Engineer: This site on a bacterial anti-sigma factor antagonist mixes greasy helix side chains with a strand's polar backbone. How does a nanobody satisfy both?

Target: MQNKNEVTLKKQGSVVIFNIQGDITSFSEPFLNQAYKEANDQGTEKILLNLEEGAYINSGGIAVLIQILAQTKKNNQQISITGLSEHFKKIFNMVGITKFADIHNDVESAIAVMSK

Starting nanobody: QVQLQESGGGLVAAGGSLRLSCAASGNTSGIYIMGWYRQAPGKERELVASILLDGITKYADSVKGRFTISRDNAKNTVYLAMASLKPEDTAVYYCAAGGITIRLGIDVTPDDDTYWGQGTQVTVSS

Structure prediction before any mutation:
Amino acid sequence: MQNKNEVTLKKQGSVVIFNIQGDITSFSEPFLNQAYKEANDQGTEKILLNLEEGAYINSGGIAVLIQILAQTKKNNQQISITGLSEHFKKIFNMVGITKFADIHNDVESAIAVMSK
Amino acid sequence: QVQLQESGGGLVAAGGSLRLSCAASGNTSGIYIMGWYRQAPGKERELVASILLDGITKYADSVKGRFTISRDNAKNTVYLAMASLKPEDTAVYYCAAGGITIRLGIDVTPDDDTYWGQGTQVTVSS
């Protein structure tokens, strides 16, 4: 069964939350790019990526995520990631994502930190 | 665009030891997991051991306590120390390296696009 990405944007205070449903692969690139473009066009300064438990992220998906993260640095945007257990925070650190993004336990704690 | 060079196989008596090496060269920036598989005559290829870039290991039950996987990240090289070898360990051993697939909250496994070495024969005489 082919899983499609669904990326929905929700604004909470100054933070735009990307609720990312489905697997993240190289095929996710247009969906994530469109979501980022929409947020960026609205003048967003703070982005939170909320990942779905149980989702598959392969090497192509890691590359797509890193491309988005690098774009946020180019545009001077703060970006964070949530939806990870401690083991998977370590994996994301191993693949280089933490060079670009802070990782938080849940949406509420991320918003509390990012809104300061 | 990644090449794997294996060494260390050979003939050894039961109870003996061997150490396999596999060096990865080329564009290694996407290599997050390395490991060893083996294939005995008439059998399916099976995982022996794997190791993530951060050092987390996985072993087949048949080799736990006897085999140790390790890696030198600076050299992109993985090693398999094999002790207490048995005739049942006789196989062609293949080095594998590649990216990972993450199942959030569940596990981390190799990607479908894995690089393979040409294999090295290990023969354990009874």
């Amino acid at each position: 069964m082919q899983n499609k990405n669904e990326v929905t944007l929700k604004k909470q205070g100054s933070v735009v939350i990307f609720n990312i449903q489905g697997d993240i692969t190289s095929f996710s690139e247009p969906f994530l790019n469109q979501a980022y473009k929409e947020a960026n066009d609205q003048g967003t300064e703070k982005i939170l990526l909320n990942l779905e438990e149980g989702a598959y992220i392969n090497s192509g998906g890691i590359a797509v995520l890193i491309q988005i993260l690098a774009q946020t640095k180019k545009n001077n945007q703060q970006i964070s990631i949530t939806g990870l257990s401690e083991h998977f925070k370590k994996i994301f650190n191993m693949v280089g994502i933490t060079k670009f993004a802070d990782i938080h336990n849940d949406v509420e704690s991320a918003i509390a930190v990012m809104s300061k | 665009q990644v090449q794997l060079q294996e060494s260390g196989g050979g003939l050894v008596a039961a109870g003996g030891s061997l150490r396999l090496s596999c060096a990865a060269s080329g564009n290694t920036s996407g290599i997050y997991i390395m490991g060893w598989y083996r294939q005995a005559p008439g059998k399916e290829r099976e995982l022996v051991a794997s190791i993530l870039l951060d050092g987390i290991t996985k072993y087949a039950d048949s080799v736990k306590g006897r085999f140790t996987i390790s890696r030198d990240n600076a050299k992109n090289t993985v090693y398999l120390a094999m002790a207490s070898l048995k005739p049942e360990d006789t196989a062609v051993y293949y080095c594998a390296a590649g990216g990972i697939t993450i199942r959030l909250g569940i596990d981390v496994t190799p990607d479908d696009d894995t690089y393979w070495g040409q294999g090295t024969q290990v023969t354990v005489s009874s």

Analyst: Its CDR3 loop hydrogen-bonds to the target's backbone from Gly54 to Ile57 while setting hydrophobic side chains against Phe88, Ile91 and Phe92. CDR1 and CDR2 meet the target's Met94. All structures and binding effects here are model predictions, not experimental findings. Numbering is sequential along each chain, and edits are always to the nanobody.

Engineer: Is the I102V, G105L variant a weaker or stronger partner?

Analyst: Much weaker, it appears, with no reliable placement. In CDR3, Ile102 rests against the target's Phe88, Ile91 and Phe92, while Gly105 grazes Phe88. Valine may underfill that patch, or leucine may crowd the loop.

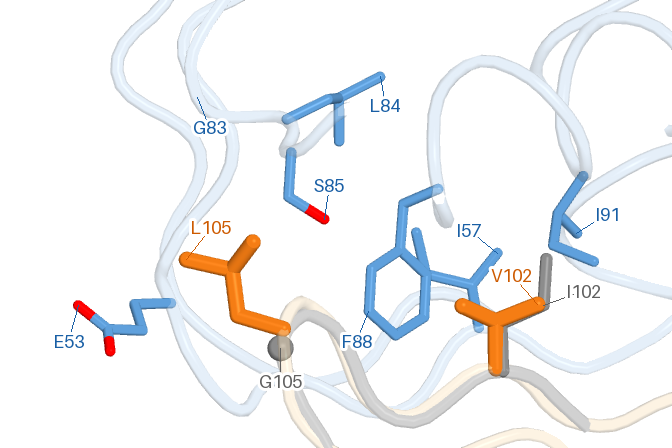
I102V and G105L near target Ile57, Phe88 and Ile91, with old side chains gray, new ones orange and target residues blue. The close-ups each come from a single predicted structure, whose polar contacts are dashed; the text follows the consensus of the predictions, so the two can differ.

Engineer: I'm worried G99S might wreck binding. Should I be?

Analyst: No, it should enhance it, and this becomes the baseline. Either residue only brushes the target's Ser59. Nearby, the nanobody's Ile100 trades hydrogen bonds to Ser59 for contact with target Val95, so serine may subtly reshape CDR3.

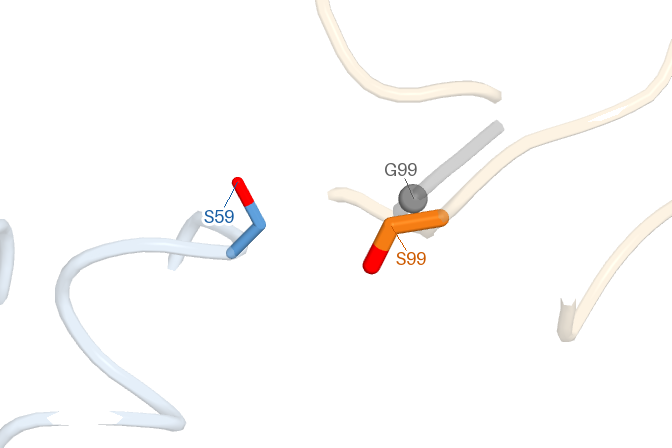
G99S beside target Ser59.

Engineer: Is binding gained or reduced with T101Y and L104F?

Analyst: Sharply reduced, in prediction, leaving the complex uncertain. Thr101 lies against the target's Tyr56 and Asn58. Leu104 nestles among target Leu51, Ile57 and Phe92, with backbone hydrogen bonds to Gly54 and Ala55. Either new ring could disturb this CDR3 stretch.

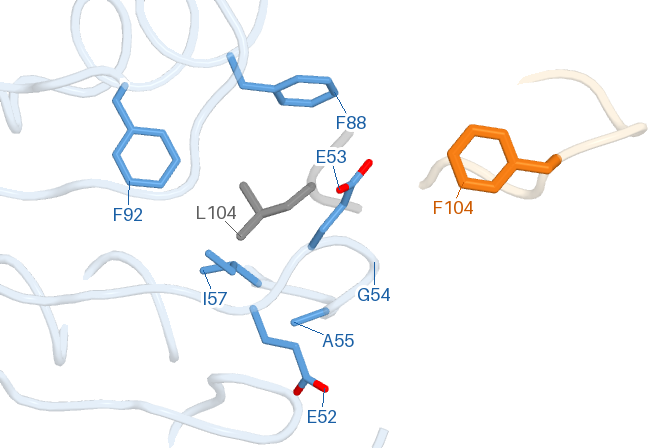
L104F overlaid on the baseline pose, near target Gly54, Ile57 and Phe92.

Engineer: Do R103I and I106V make a weaker or stronger partner?

Analyst: Far weaker, it appears, with no dependable pose. Arg103 lies along the target's Tyr56 and hydrogen-bonds to it, which isoleucine's side chain cannot do. That loss may matter, but Ile106, skimming target Gly54 and Phe88, changes too.

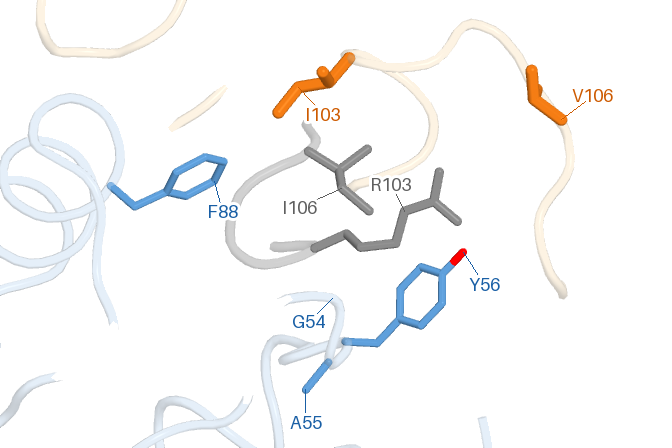
R103I and I106V overlaid on the baseline pose, near target Tyr56 and Phe88.

Engineer: Should I worry about L104F alone?

Analyst: Yes, binding is predicted to worsen greatly, so this edit suffices to unsettle the complex. Phenylalanine is hydrophobic too, but its broad ring may not fit leucine's space while preserving the backbone bonds.

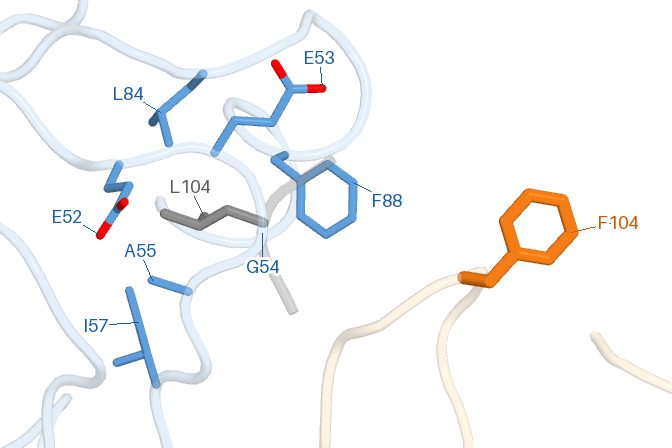
L104F overlaid on the baseline pose, near target Ala55, Ile57 and Leu84.

Engineer: Is binding gained or reduced with D54M?

Analyst: Heavily reduced, by prediction, with no trustworthy arrangement. Asp54 in CDR2 touches the target's Met94. Another methionine looks like a natural neighbor, so contacts don't explain this; perhaps the loop prefers a short polar residue.

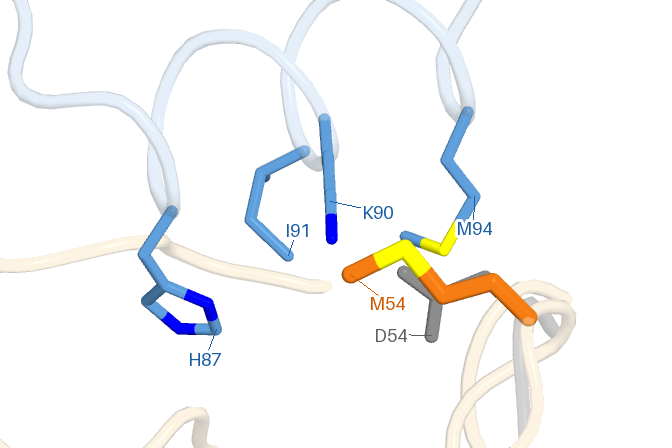
D54M overlaid on the baseline pose, near target Lys90 and Met94.

Engineer: Is the I102L, D107W variant weaker or stronger?

Analyst: Much weaker, it appears, and its position is unresolved. Ile102 fits against the target's Ile62, Phe88, Ile91 and Phe92, while Asp107 just reaches Phe88. Leucine branches differently and tryptophan adds bulk; either could spoil the fit.

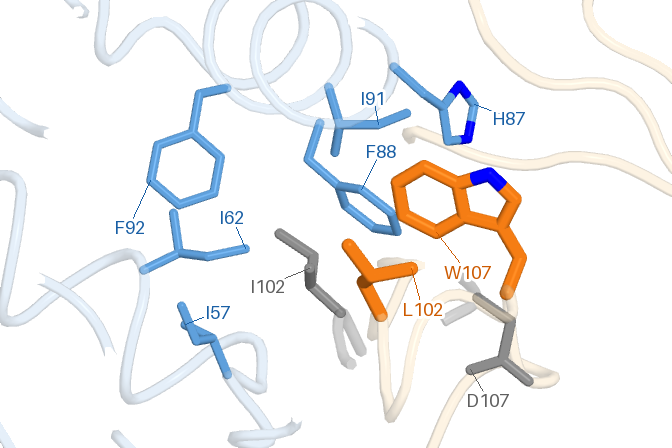
I102L and D107W overlaid on the baseline pose, near target Ile62, Phe88 and Ile91.

Engineer: Might L104H wreck binding?

Analyst: Yes, a steep decline is predicted, without a settled pose. Histidine brings a polar ring to where leucine meets the target's Leu51, Ile57 and Phe92. Like phenylalanine, it may have the wrong shape.

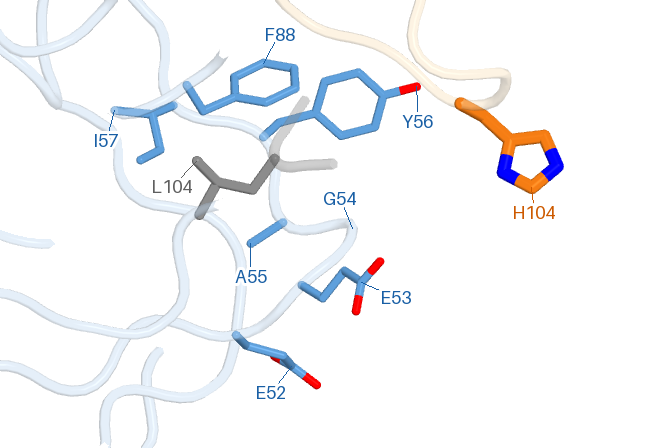
L104H overlaid on the baseline pose, near target Ala55, Ile57 and Phe88.

Engineer: Is binding gained or reduced with Y32K and P110F?

Analyst: Gained, in prediction, and both join the baseline. In CDR1, Tyr32 leans on the target's Met94 and Val95, whereas lysine only grazes Met94. Position 110 in CDR3 makes no lasting target contact either way. Contacts don't explain the gain, and neither edit can claim it alone.

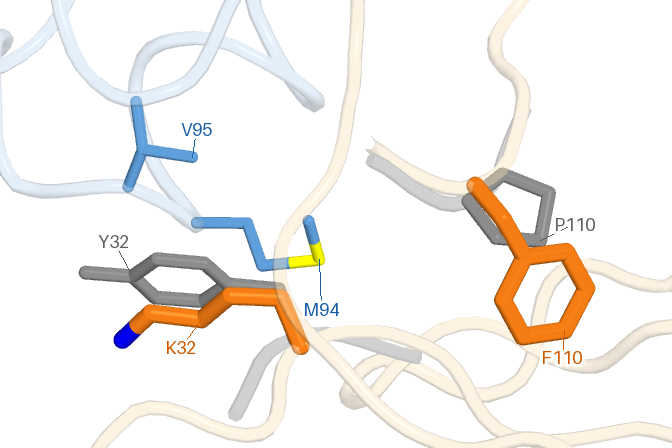
Y32K and P110F, with target Met94 and Val95.

Engineer: Do I100W and G105R give a weaker or stronger partner?

Analyst: Far weaker, it appears, with no convincing placement. Ile100 contacts the target's Val95, and Gly105 skims its Glu53 and Phe88. Both replacements are much larger, and crowding could outweigh any attraction between arginine and Glu53.

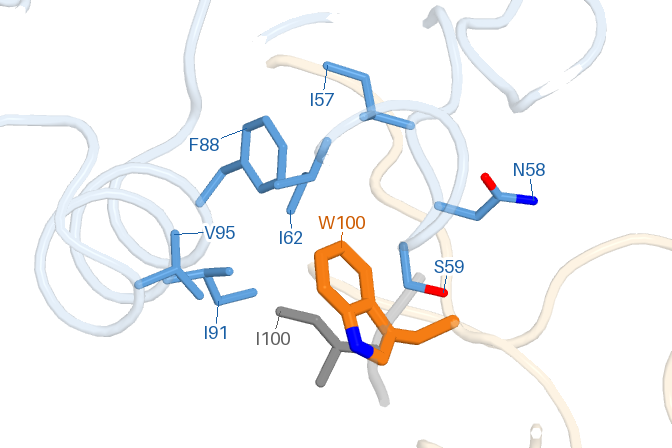
I100W near target Ser59, Ile62 and Val95.

Engineer: Should L104Q with G105S worry me?

Analyst: Yes, predicted binding falls a long way, and the pose is indeterminate. Glutamine puts an amide where leucine meets the target's Leu51, Leu84 and Phe92, which offer no side-chain hydrogen bonds. Serine may also restrict a bend that glycine allows.

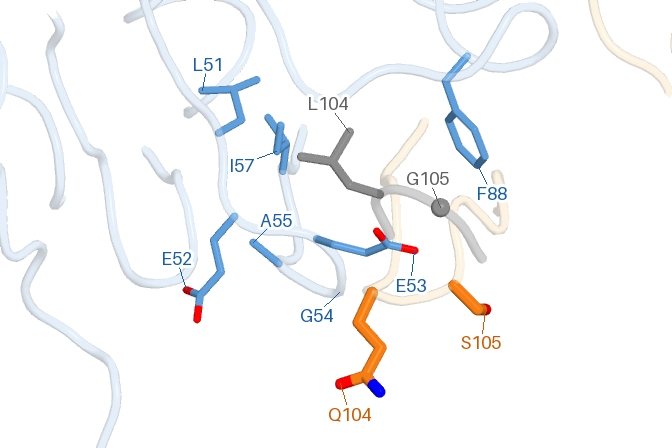
L104Q and G105S overlaid on the baseline pose, near target Leu51, Glu53 and Phe88.

Engineer: Is binding gained or reduced with D111Y?

Analyst: Greatly reduced, by prediction, with no firm pose. Asp111 in CDR3 hydrogen-bonds to both the backbone and side chain of the target's Ser59. Tyrosine probably cannot reproduce that compact carboxylate grip.

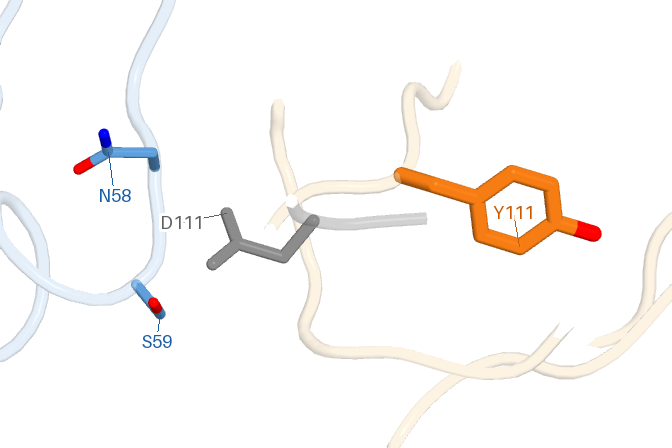
D111Y near target Asn58 and Ser59.

Engineer: Is the D107E variant weaker or stronger?

Analyst: Apparently neither, in prediction, so the baseline keeps aspartate. Both acids only brush the target's Phe88, although the nanobody's Val108 gains contact with it. This peripheral position seems to have room for an extra methylene.

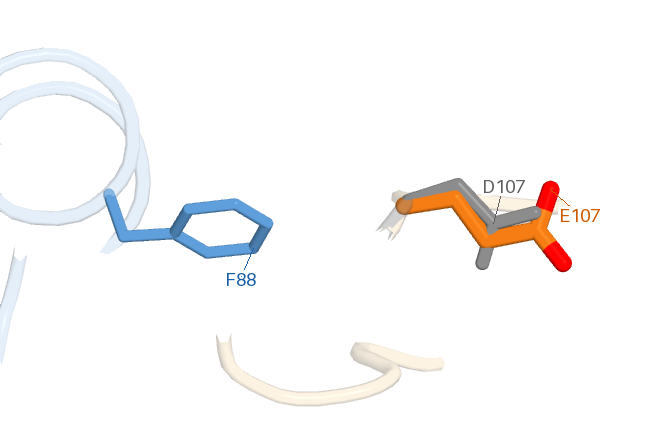
D107E beside target Phe88.

Engineer: Could T101Y alone wreck binding?

Analyst: Yes, it is predicted to worsen markedly. Yet tyrosine keeps threonine's contacts with the target's Tyr56 and Asn58, and only small shifts occur elsewhere, so contacts leave this unexplained. Threonine's branched side chain may better support an extended backbone.

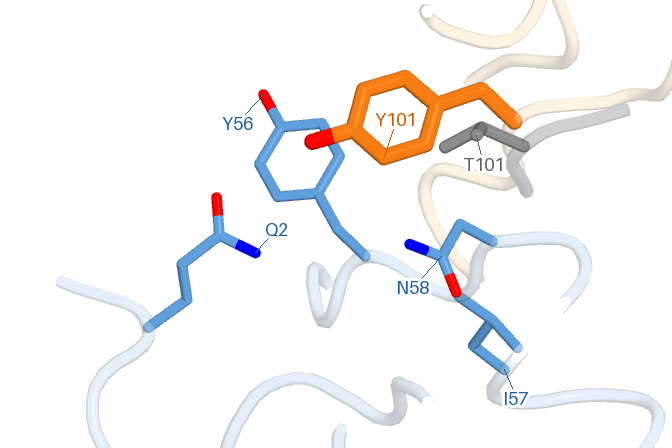
T101Y near target Tyr56, Ile57 and Asn58.

Engineer: Is binding gained or reduced with D54N and R103N?

Analyst: Gained, in prediction, and both enter the baseline. Asp54 by now only skims the target's Lys90 and Met94, whereas asparagine settles against Met94. Asn103 keeps arginine's hydrogen bond and contact with target Tyr56, suggesting that polarity matters more than charge there. The two contributions can't be separated.

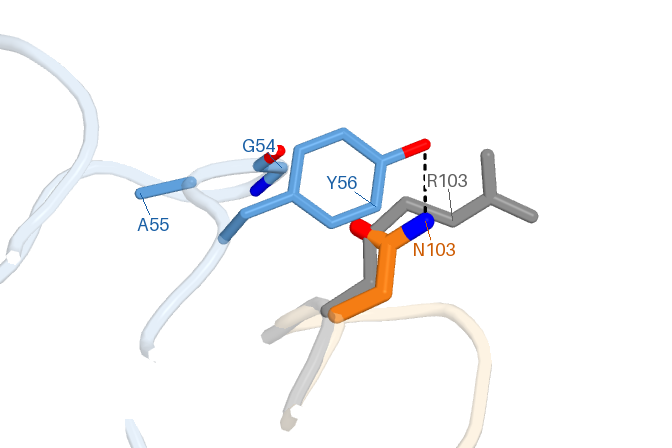
R103N near target Gly54, Ala55 and Tyr56.

Engineer: Does I106Y make a weaker or stronger partner?

Analyst: Much weaker, it appears, with no assured placement. Ile106 scarcely meets the target's Phe88, so lost contact explains little. Tyrosine may disrupt the shape of CDR3.

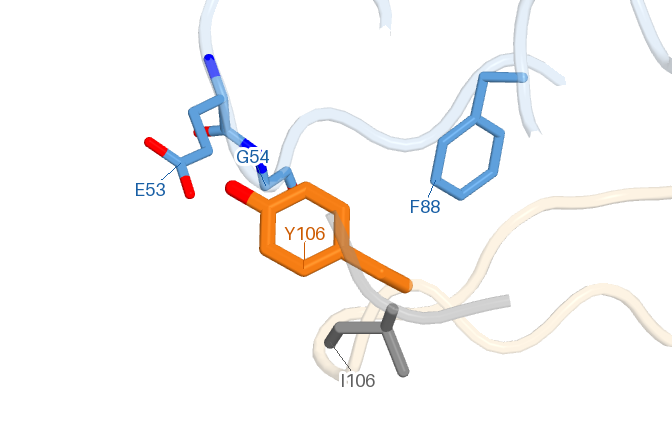
I106Y overlaid on the baseline pose, near target Glu53, Gly54 and Phe88.

Engineer: Which design comes out best?

Analyst: The one carrying Y32K, D54N, G99S, R103N and P110F. Its predicted binding is far better than the starting design's, with a confidently modelled interface.

Final nanobody: QVQLQESGGGLVAAGGSLRLSCAASGNTSGIKIMGWYRQAPGKERELVASILLNGITKYADSVKGRFTISRDNAKNTVYLAMASLKPEDTAVYYCAAGSITINLGIDVTFDDDTYWGQGTQVTVSS

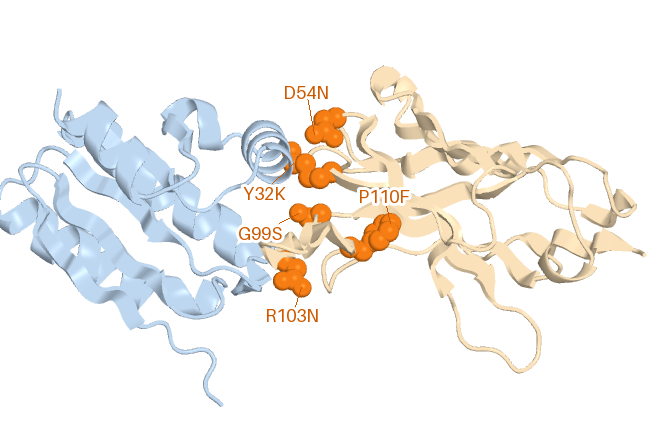
The final complex, with the target pale blue, the nanobody pale orange and changed side chains as orange spheres.

Engineer: What does this target want from a binder?

Analyst: The predictions favor a CDR3 whose backbone pairs with the target's Gly54, Ala55 and Ile57, with aliphatic Ile102 and Leu104 filling the adjoining hydrophobic patch. Ile100 and Val108 extend that cover to target Val95 and Ile91. Beside target Tyr56, they favor compact Thr101 and a hydrogen-bonding residue at 103, while Asp111 holds target Ser59. In CDR2, Leu52, Leu53 and a short polar residue at 54 surround target Met94.

The predictions argue against rings at 101, 104, 106 and 111, and methionine at 54. Replacing Ile100, Ile102 or Gly105 also looks risky, though those edits only appear in pairs.